# Fitting a minibinder to a DinB-like domain

A tryptophan, with its broad ring and single hydrogen-bond donor, stands out on one face of a DinB-like domain-containing protein from the Bacteroidota/Chlorobiota group. That protein is the target of a 67-residue, three-helix minibinder. Every structure here is predicted and every outcome is a computed interface score, none confirmed by experiment.

Target sequence: MSLKNSLISLYSDQYDVMVQWVNGCINPISEEEFKQELSPGKSTGIWILGHLVVCDDDFSEYMGKGKILYPELIELFGQGSKPVSPENYPSVSVLKDYWNKVCEKNRKVYTELNDSELDEPHALMANNEDDYFKTKKNVIVHWQLHQMYHAGQLGVLVSRAGKSKY

Starting binder: SDEEAVEFLESQLKYFFDMYEDMEEDGFDEEAFEKDLEFLYQIAEKHGLGEEFLQLMKEMEEEDNFN

In silico complex, binder last:
Amino acid sequence: MSLKNSLISLYSDQYDVMVQWVNGCINPISEEEFKQELSPGKSTGIWILGHLVVCDDDFSEYMGKGKILYPELIELFGQGSKPVSPENYPSVSVLKDYWNKVCEKNRKVYTELNDSELDEPHALMANNEDDYFKTKKNVIVHWQLHQMYHAGQLGVLVSRAGKSKY
Amino acid sequence: SDEEAVEFLESQLKYFFDMYEDMEEDGFDEEAFEKDLEFLYQIAEKHGLGEEFLQLMKEMEEEDNFN
Repeated sequence: MSLKNSLISLYSDQYDVMVQWVNGCINPISEEEFKQELSPGKSTGIWILGHLVVCDDDFSEYMGKGKILYPELIELFGQGSKPVSPENYPSVSVLKDYWNKVCEKNRKVYTELNDSELDEPHALMANNEDDYFKTKKNVIVHWQLHQMYHAGQLGVLVSRAGKSKY
Repeated sequence: SDEEAVEFLESQLKYFFDMYEDMEEDGFDEEAFEKDLEFLYQIAEKHGLGEEFLQLMKEMEEEDNFN
């Protein structure tokens, strides 16, 4: 019973695992398999990948350590956006590239954080009177849980394809 | 704090089990489940929380057995 390193280092290591889990799900399936819905009328694999890109992208702003890279994607993939035909999205290869760049940005953000700021209000607190997250720590935890949730959805597509992330 | 770290591990484990439970209807990949769980354990062990991780696993298994 003793945390060996800083709390932020634990969060940072888990973030790397989350990135690995998402990558394990997106690399083995084909572009055609990405077009499949999770179930009739539900999100496609393309939308889920784009949603991960957009939702992970704003982490740097919540931490006060960098701008979002892809504001133009929010309308297509943000919370509450509706699925469109696959031809109206960026290609899967483009979305994978964006995902890699967002992950690179966020890994750098983790290197700039320290335990003393984890209980501070996040940098967007003043923009939302009913902000649920409140602190930088809560943002870290909830963003990773959200990423895990959507990695699981992509894993369903991997299983349906008869493939394995390993 | 140690308490915050254990709380984080617990939240990660709960979502991890939910993630794989959702996959059961579409073909459960036991090898991926075991490898992913091992990655979570390795992170906890690296940070000095291996015993806490194993205790959380026991508590979650007991909860599942009650249905």

Edits are always in the binder. Each variant is compared with the baseline, the best design so far.

## 1. Positions 23, 36 and 47

Problem: What follows from M to L at position 23, D to T at position 36 and H to I at position 47?

Solution: The variant is far inferior by the score, and the binder docks differently. Binder L23 moves from target G152 and G155 to Y149. T36 loses the aspartate's bonds to target W21, K165 and Y166. I47 touches only target M1, whereas histidine hydrogen-bonds to D13 and the K4 backbone. Losing polar anchors on both ends of the second helix may explain the move.

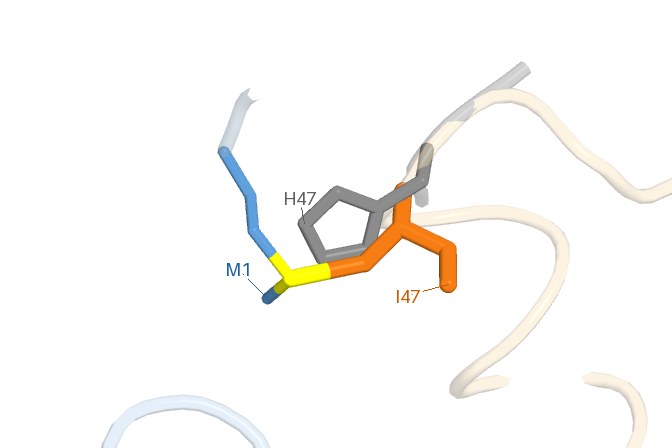
H to I at position 47 near target M1, with the old binder overlaid on the new pose, the old side chain gray, the new orange and the target blue. These views use one predicted model apiece and draw its polar contacts as dashes; the text counts only contacts that most of the models share.

## 2. Position 36

Problem: How does D to L at position 36 fare alone?

Solution: By the score it is inferior. Leucine is similar in size but cannot hydrogen-bond to target W21 and Y166 or pair with K165. It settles against target M148 and Y149 as the pose shifts, suggesting that those polar bonds help position the binder.

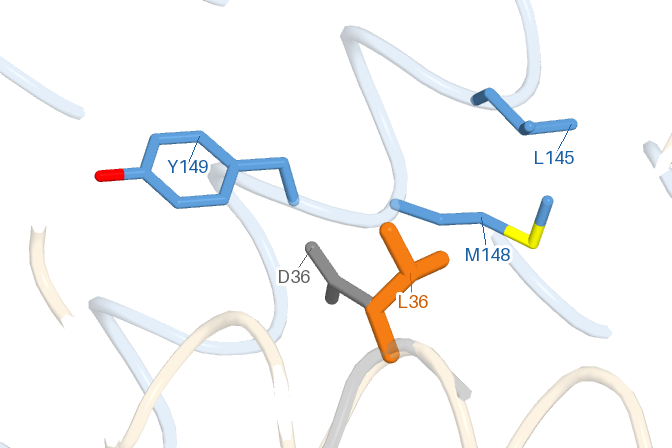
D to L at position 36 near target L145, M148 and Y149, with the old binder overlaid on the new pose.

## 3. Position 39

Problem: What does F to D at position 39 do?

Solution: This variant is superior by the score and becomes the baseline. Phenylalanine rests against target Q20 and Y166. Aspartate instead meets V17 and W21, taking over the hydrogen bond to W21 from binder D36. A carboxylate here may be better placed to accept the tryptophan's ring NH.

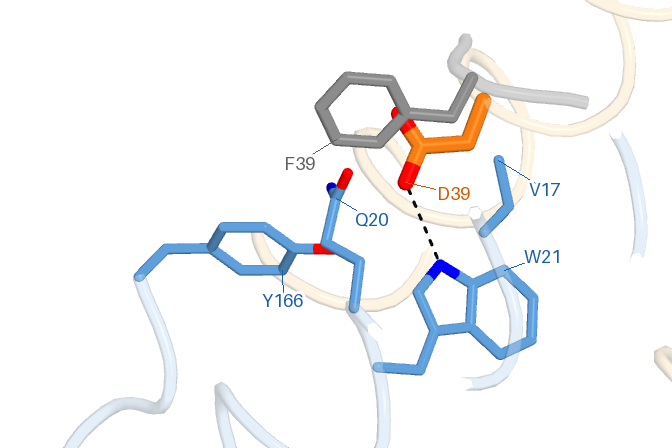
F to D at position 39, with target V17, Q20, W21 and Y166.

## 4. Positions 16, 32 and 36

Problem: What comes of F to V at position 16, A to M at position 32 and D to E at position 36?

Solution: The combination scores as inferior. Binder V16 touches target M148 but no longer reaches W21. M32 adds contact with target G155 and K165, while E36 keeps W21 without the bonds to K165 and Y166. The missing ring or the bulkier methionine could be responsible, but neither is isolated.

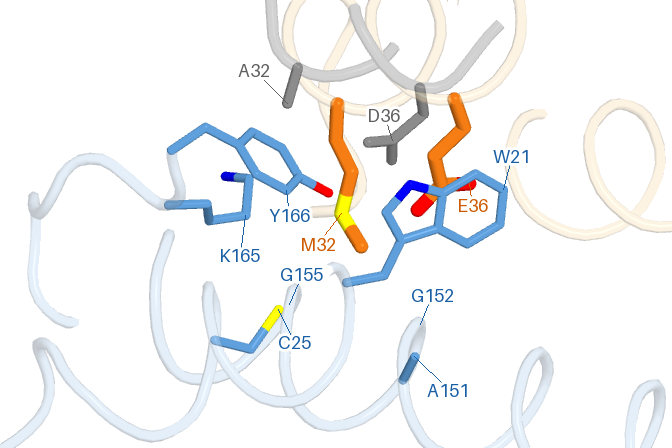
A to M at position 32 and D to E at position 36, with target W21, G155, K165 and Y166.

## 5. Positions 16, 20 and 43

Problem: How do F to Y at position 16, Y to F at position 20 and I to K at position 43 compare?

Solution: The score is about level, so the baseline stays. Binder Y16 keeps a ring against target W21 and adds M148. Position 20 has little contact to lose. K43 gives up target Q14 but still lies along D13 and V17, its long carbon chain perhaps standing in for isoleucine.

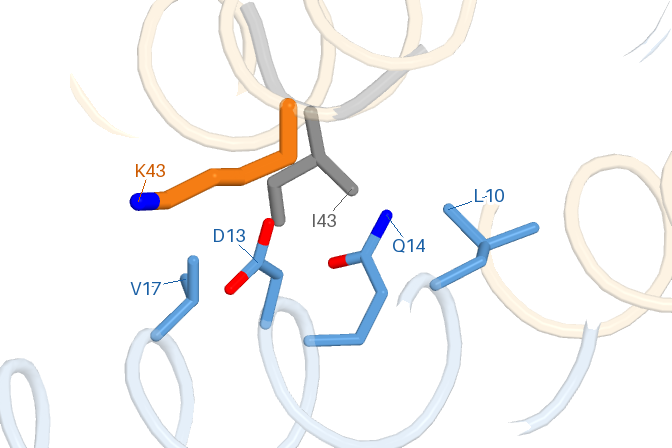
I to K at position 43, with target L10, D13, Q14 and V17.

## 6. Positions 16, 23 and 36

Problem: What happens with F to H at position 16, M to L at position 23 and D to E at position 36?

Solution: The score rates this variant superior, and all three edits carry forward. Binder H16 touches target W21 and M148. L23 trades target V156 for Y149 while keeping G152 and Q153. E36 loses target Y166 but retains the K165 salt bridge. Nearby, binder D22 gains a hydrogen bond to target Y149, and binder D26 swaps its R160 salt bridge for bonds to S39 and K42. The end of the first helix may sit better, though no single edit can be credited.

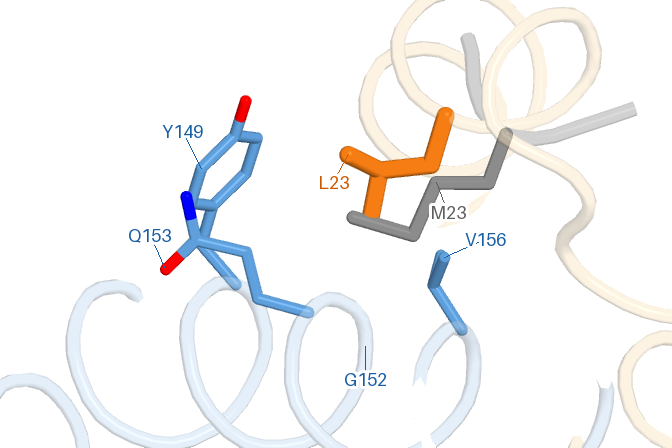
M to L at position 23, with target Y149, G152, Q153 and V156.

## 7. Positions 2, 11 and 39

Problem: Where do D to W at position 2, S to L at position 11 and D to W at position 39 lead?

Solution: They yield an inferior score. Binder W2 reaches target S6 and L7 but drops the hydrogen bond to the L3 backbone. L11 leans on target L145. W39 covers target V17, Q20, W21 and Y166, yet loses the W21 hydrogen bond. The added packing apparently fails to repay the lost bonds.

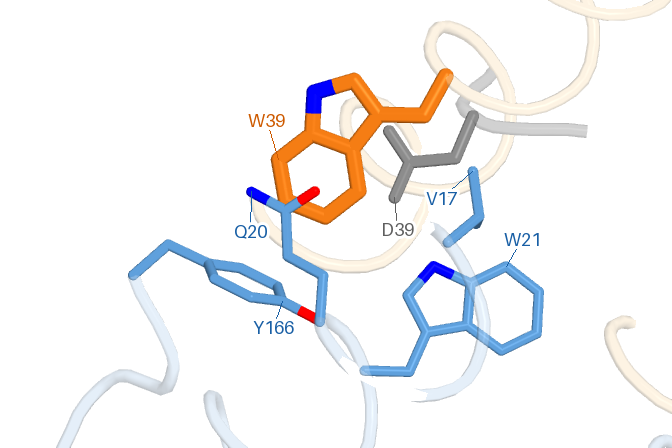
D to W at position 39, with target V17, Q20, W21 and Y166.

## 8. Position 4

Problem: What is the effect of E to D at position 4?

Solution: The score hardly moves, and the edit is not kept. Either acid touches target L7, pairs with K137 and sits near the like charge of D119, so length seems to matter little.

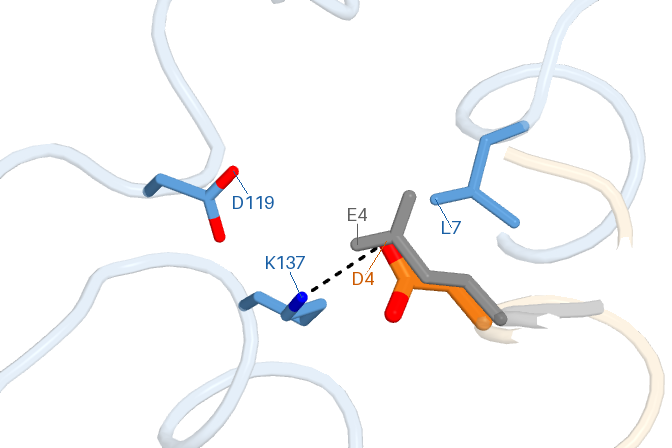
E to D at position 4, with target L7, D119 and K137.

## 9. Position 16

Problem: How does H to F at position 16 fare?

Solution: It roughly ties with the baseline, which keeps histidine. Both rings lie against target W21 and M148. This suggests that the gain in variant 6 comes mainly from the edits at positions 23 and 36, singly or together.

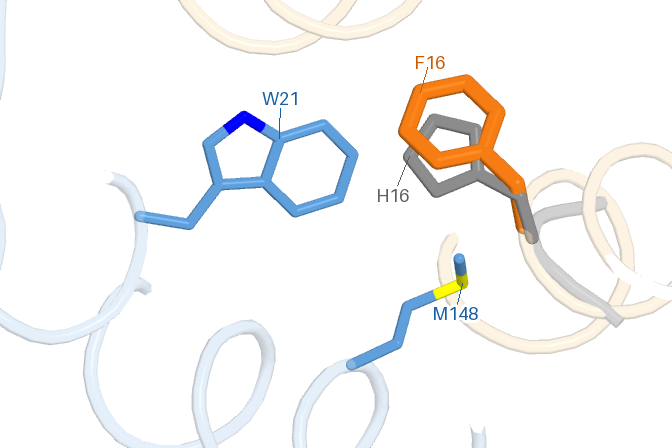
H to F at position 16, with target W21 and M148.

## 10. Positions 16, 36 and 40

Problem: What about H to F at position 16, E to F at position 36 and L to V at position 40?

Solution: This set is inferior by the score. Binder F16 keeps its contacts and is neutral alone, which points to the other edits. F36 spreads over target V17, M18, W21 and M148 but forfeits the K165 salt bridge. The shorter V40 loses target W21 and only grazes Q14.

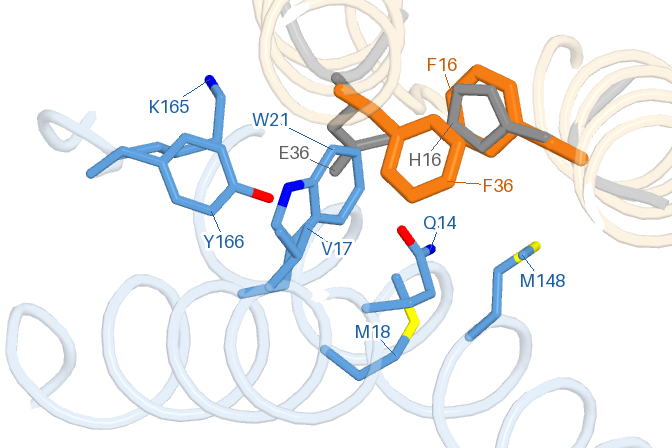
E to F at position 36 and H to F at position 16, with target V17, M18, W21, M148 and K165.

## 11. Positions 5, 26 and 36

Problem: What results from A to V at position 5, D to N at position 26 and E to L at position 36?

Solution: The score marks this variant as far inferior. Binder V5 moves from target L3 to L7. N26 keeps target V156 and the backbone bond to R160 but loses S39 and K42. L36 packs against target W21 and M148, abandoning K165. Removing two salt bridges together is a plausible cause.

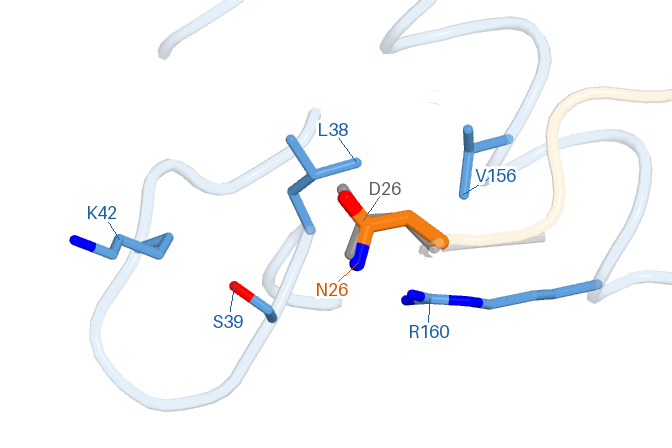
D to N at position 26, with target S39, K42, V156 and R160.

## 12. Positions 22, 51 and 52

Problem: How do D to N at position 22, E to K at position 51 and E to M at position 52 perform?

Solution: Their score is inferior to the baseline's. Binder N22 loses the hydrogen bond to target Y149 and finds no lasting partner. In the third helix, K51 gains contact with target M1 as M52 nearly loses it. Position 22 seems the likelier cost, since a charged acceptor generally holds a tyrosine hydroxyl better than an amide does.

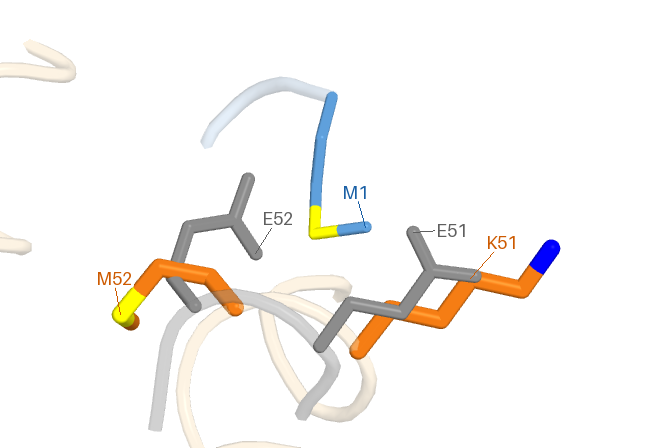
E to K at position 51 and E to M at position 52, with target M1.

## 13. Positions 5, 22 and 27

Problem: What follows from A to I at position 5, D to N at position 22 and G to H at position 27?

Solution: A far inferior score results. Binder I5 shifts from target L3 to L7, and binder D2 loses its hold on target S2 and L3. N22 again leaves target Y149. H27 preserves the backbone bond to target S159, though replacing glycine may strain this loop. The contacts cannot apportion the loss.

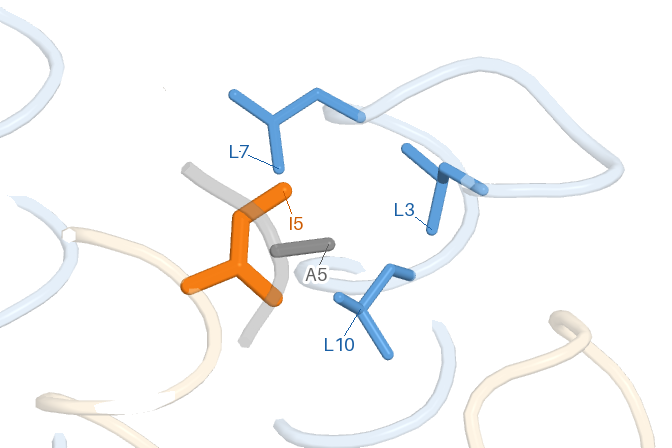
A to I at position 5, with target L3, L7 and L10.

## 14. Position 5

Problem: What does A to L at position 5 do alone?

Solution: The score is essentially unchanged, and alanine stays. Leucine leaves target L3 for N5, L7 and L10, while binder D2 and H47 lose their bonds to the target backbone. Gains and losses appear to cancel, so bulk here is not necessarily harmful.

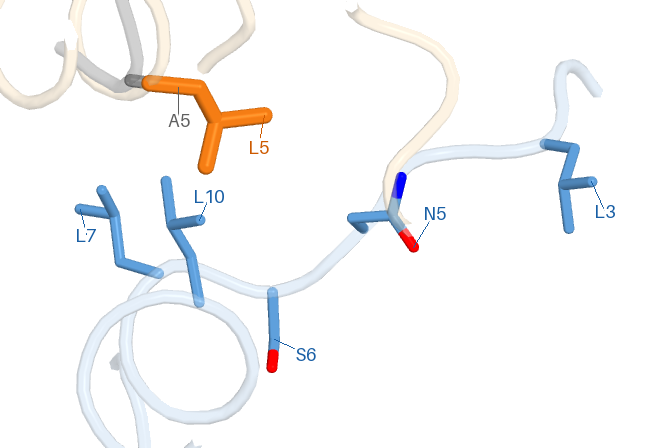
A to L at position 5, with target L3, N5, L7 and L10.

## 15. Positions 4, 23 and 47

Problem: What comes of E to S at position 4, L to K at position 23 and H to Y at position 47?

Solution: By the score, the variant is inferior. Binder S4 reduces the salt bridge with target K137 to a hydrogen bond. K23 bonds to the target G152 backbone but gives up leucine's packing. Y47 keeps histidine's partners and adds bonds to the target S9 and L10 backbone, so the cost may lie with the other two edits.

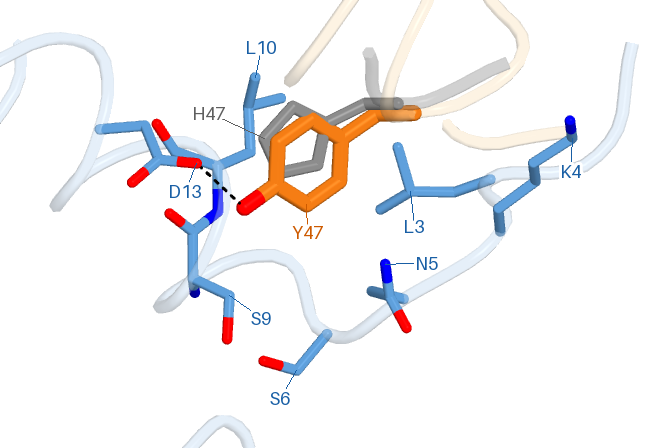
H to Y at position 47, with target K4, N5, S9, L10 and D13.

## 16. Positions 8, 46 and 49

Problem: How do F to M at position 8, K to L at position 46 and L to F at position 49 fare?

Solution: Together they are inferior by the score. Binder M8 keeps target Y11, Q14 and V141 but misses L10. L46 cannot form the salt bridge with target D13, and F49 loses target L3. Each edit removes something, so any could contribute.

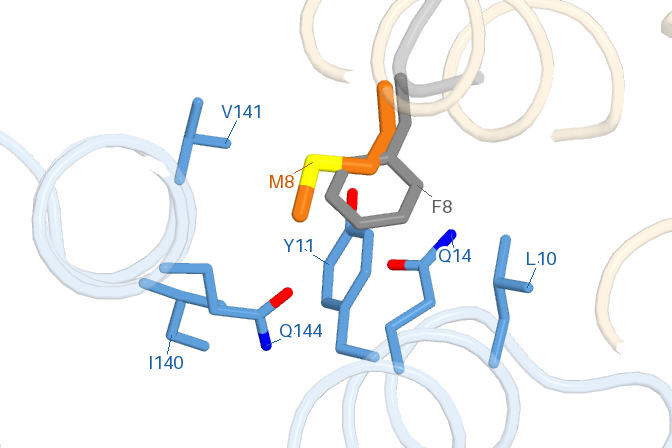
F to M at position 8, with target L10, Y11, Q14 and V141.

## The resulting design

Variant 6 is the best overall, far superior to the start by the score and with a confidently predicted interface. It carries F to H at position 16, M to L at position 23, D to E at position 36 and F to D at position 39.

Final binder: SDEEAVEFLESQLKYHFDMYEDLEEDGFDEEAFEKELEDLYQIAEKHGLGEEFLQLMKEMEEEDNFN

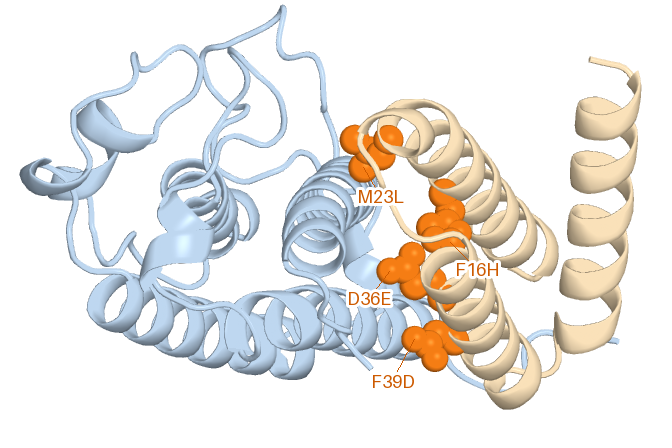
The final complex, with the target pale blue, the binder pale orange and the changed side chains as orange spheres.

## What this target wants

Around target W21, the predictions favor a mix of packing and polar groups: a ring at binder position 16, leucine at 40, aspartate at 39 to accept the hydrogen bond, and an acid at 36 to reach target K165. The single edits at positions 36 and 39 give the clearest evidence.

Other preferences rest largely on combined edits. Along the first helix, the models favor an acid at position 4 for target K137, phenylalanine at 8 for L10, Y11 and V141, and leucine at 23 beside Y149 and G152. They also favor aspartates at 22 and 26 for target Y149, S39 and K42. Target D13 is served by binder K46 and a hydrogen-bonding ring at 47.

The main thing to avoid is trading a polar partner for hydrophobic bulk. Every variant that removes the acid at binder position 22, 26, 36 or 39 is predicted to be inferior, even when the replacement touches more of the target.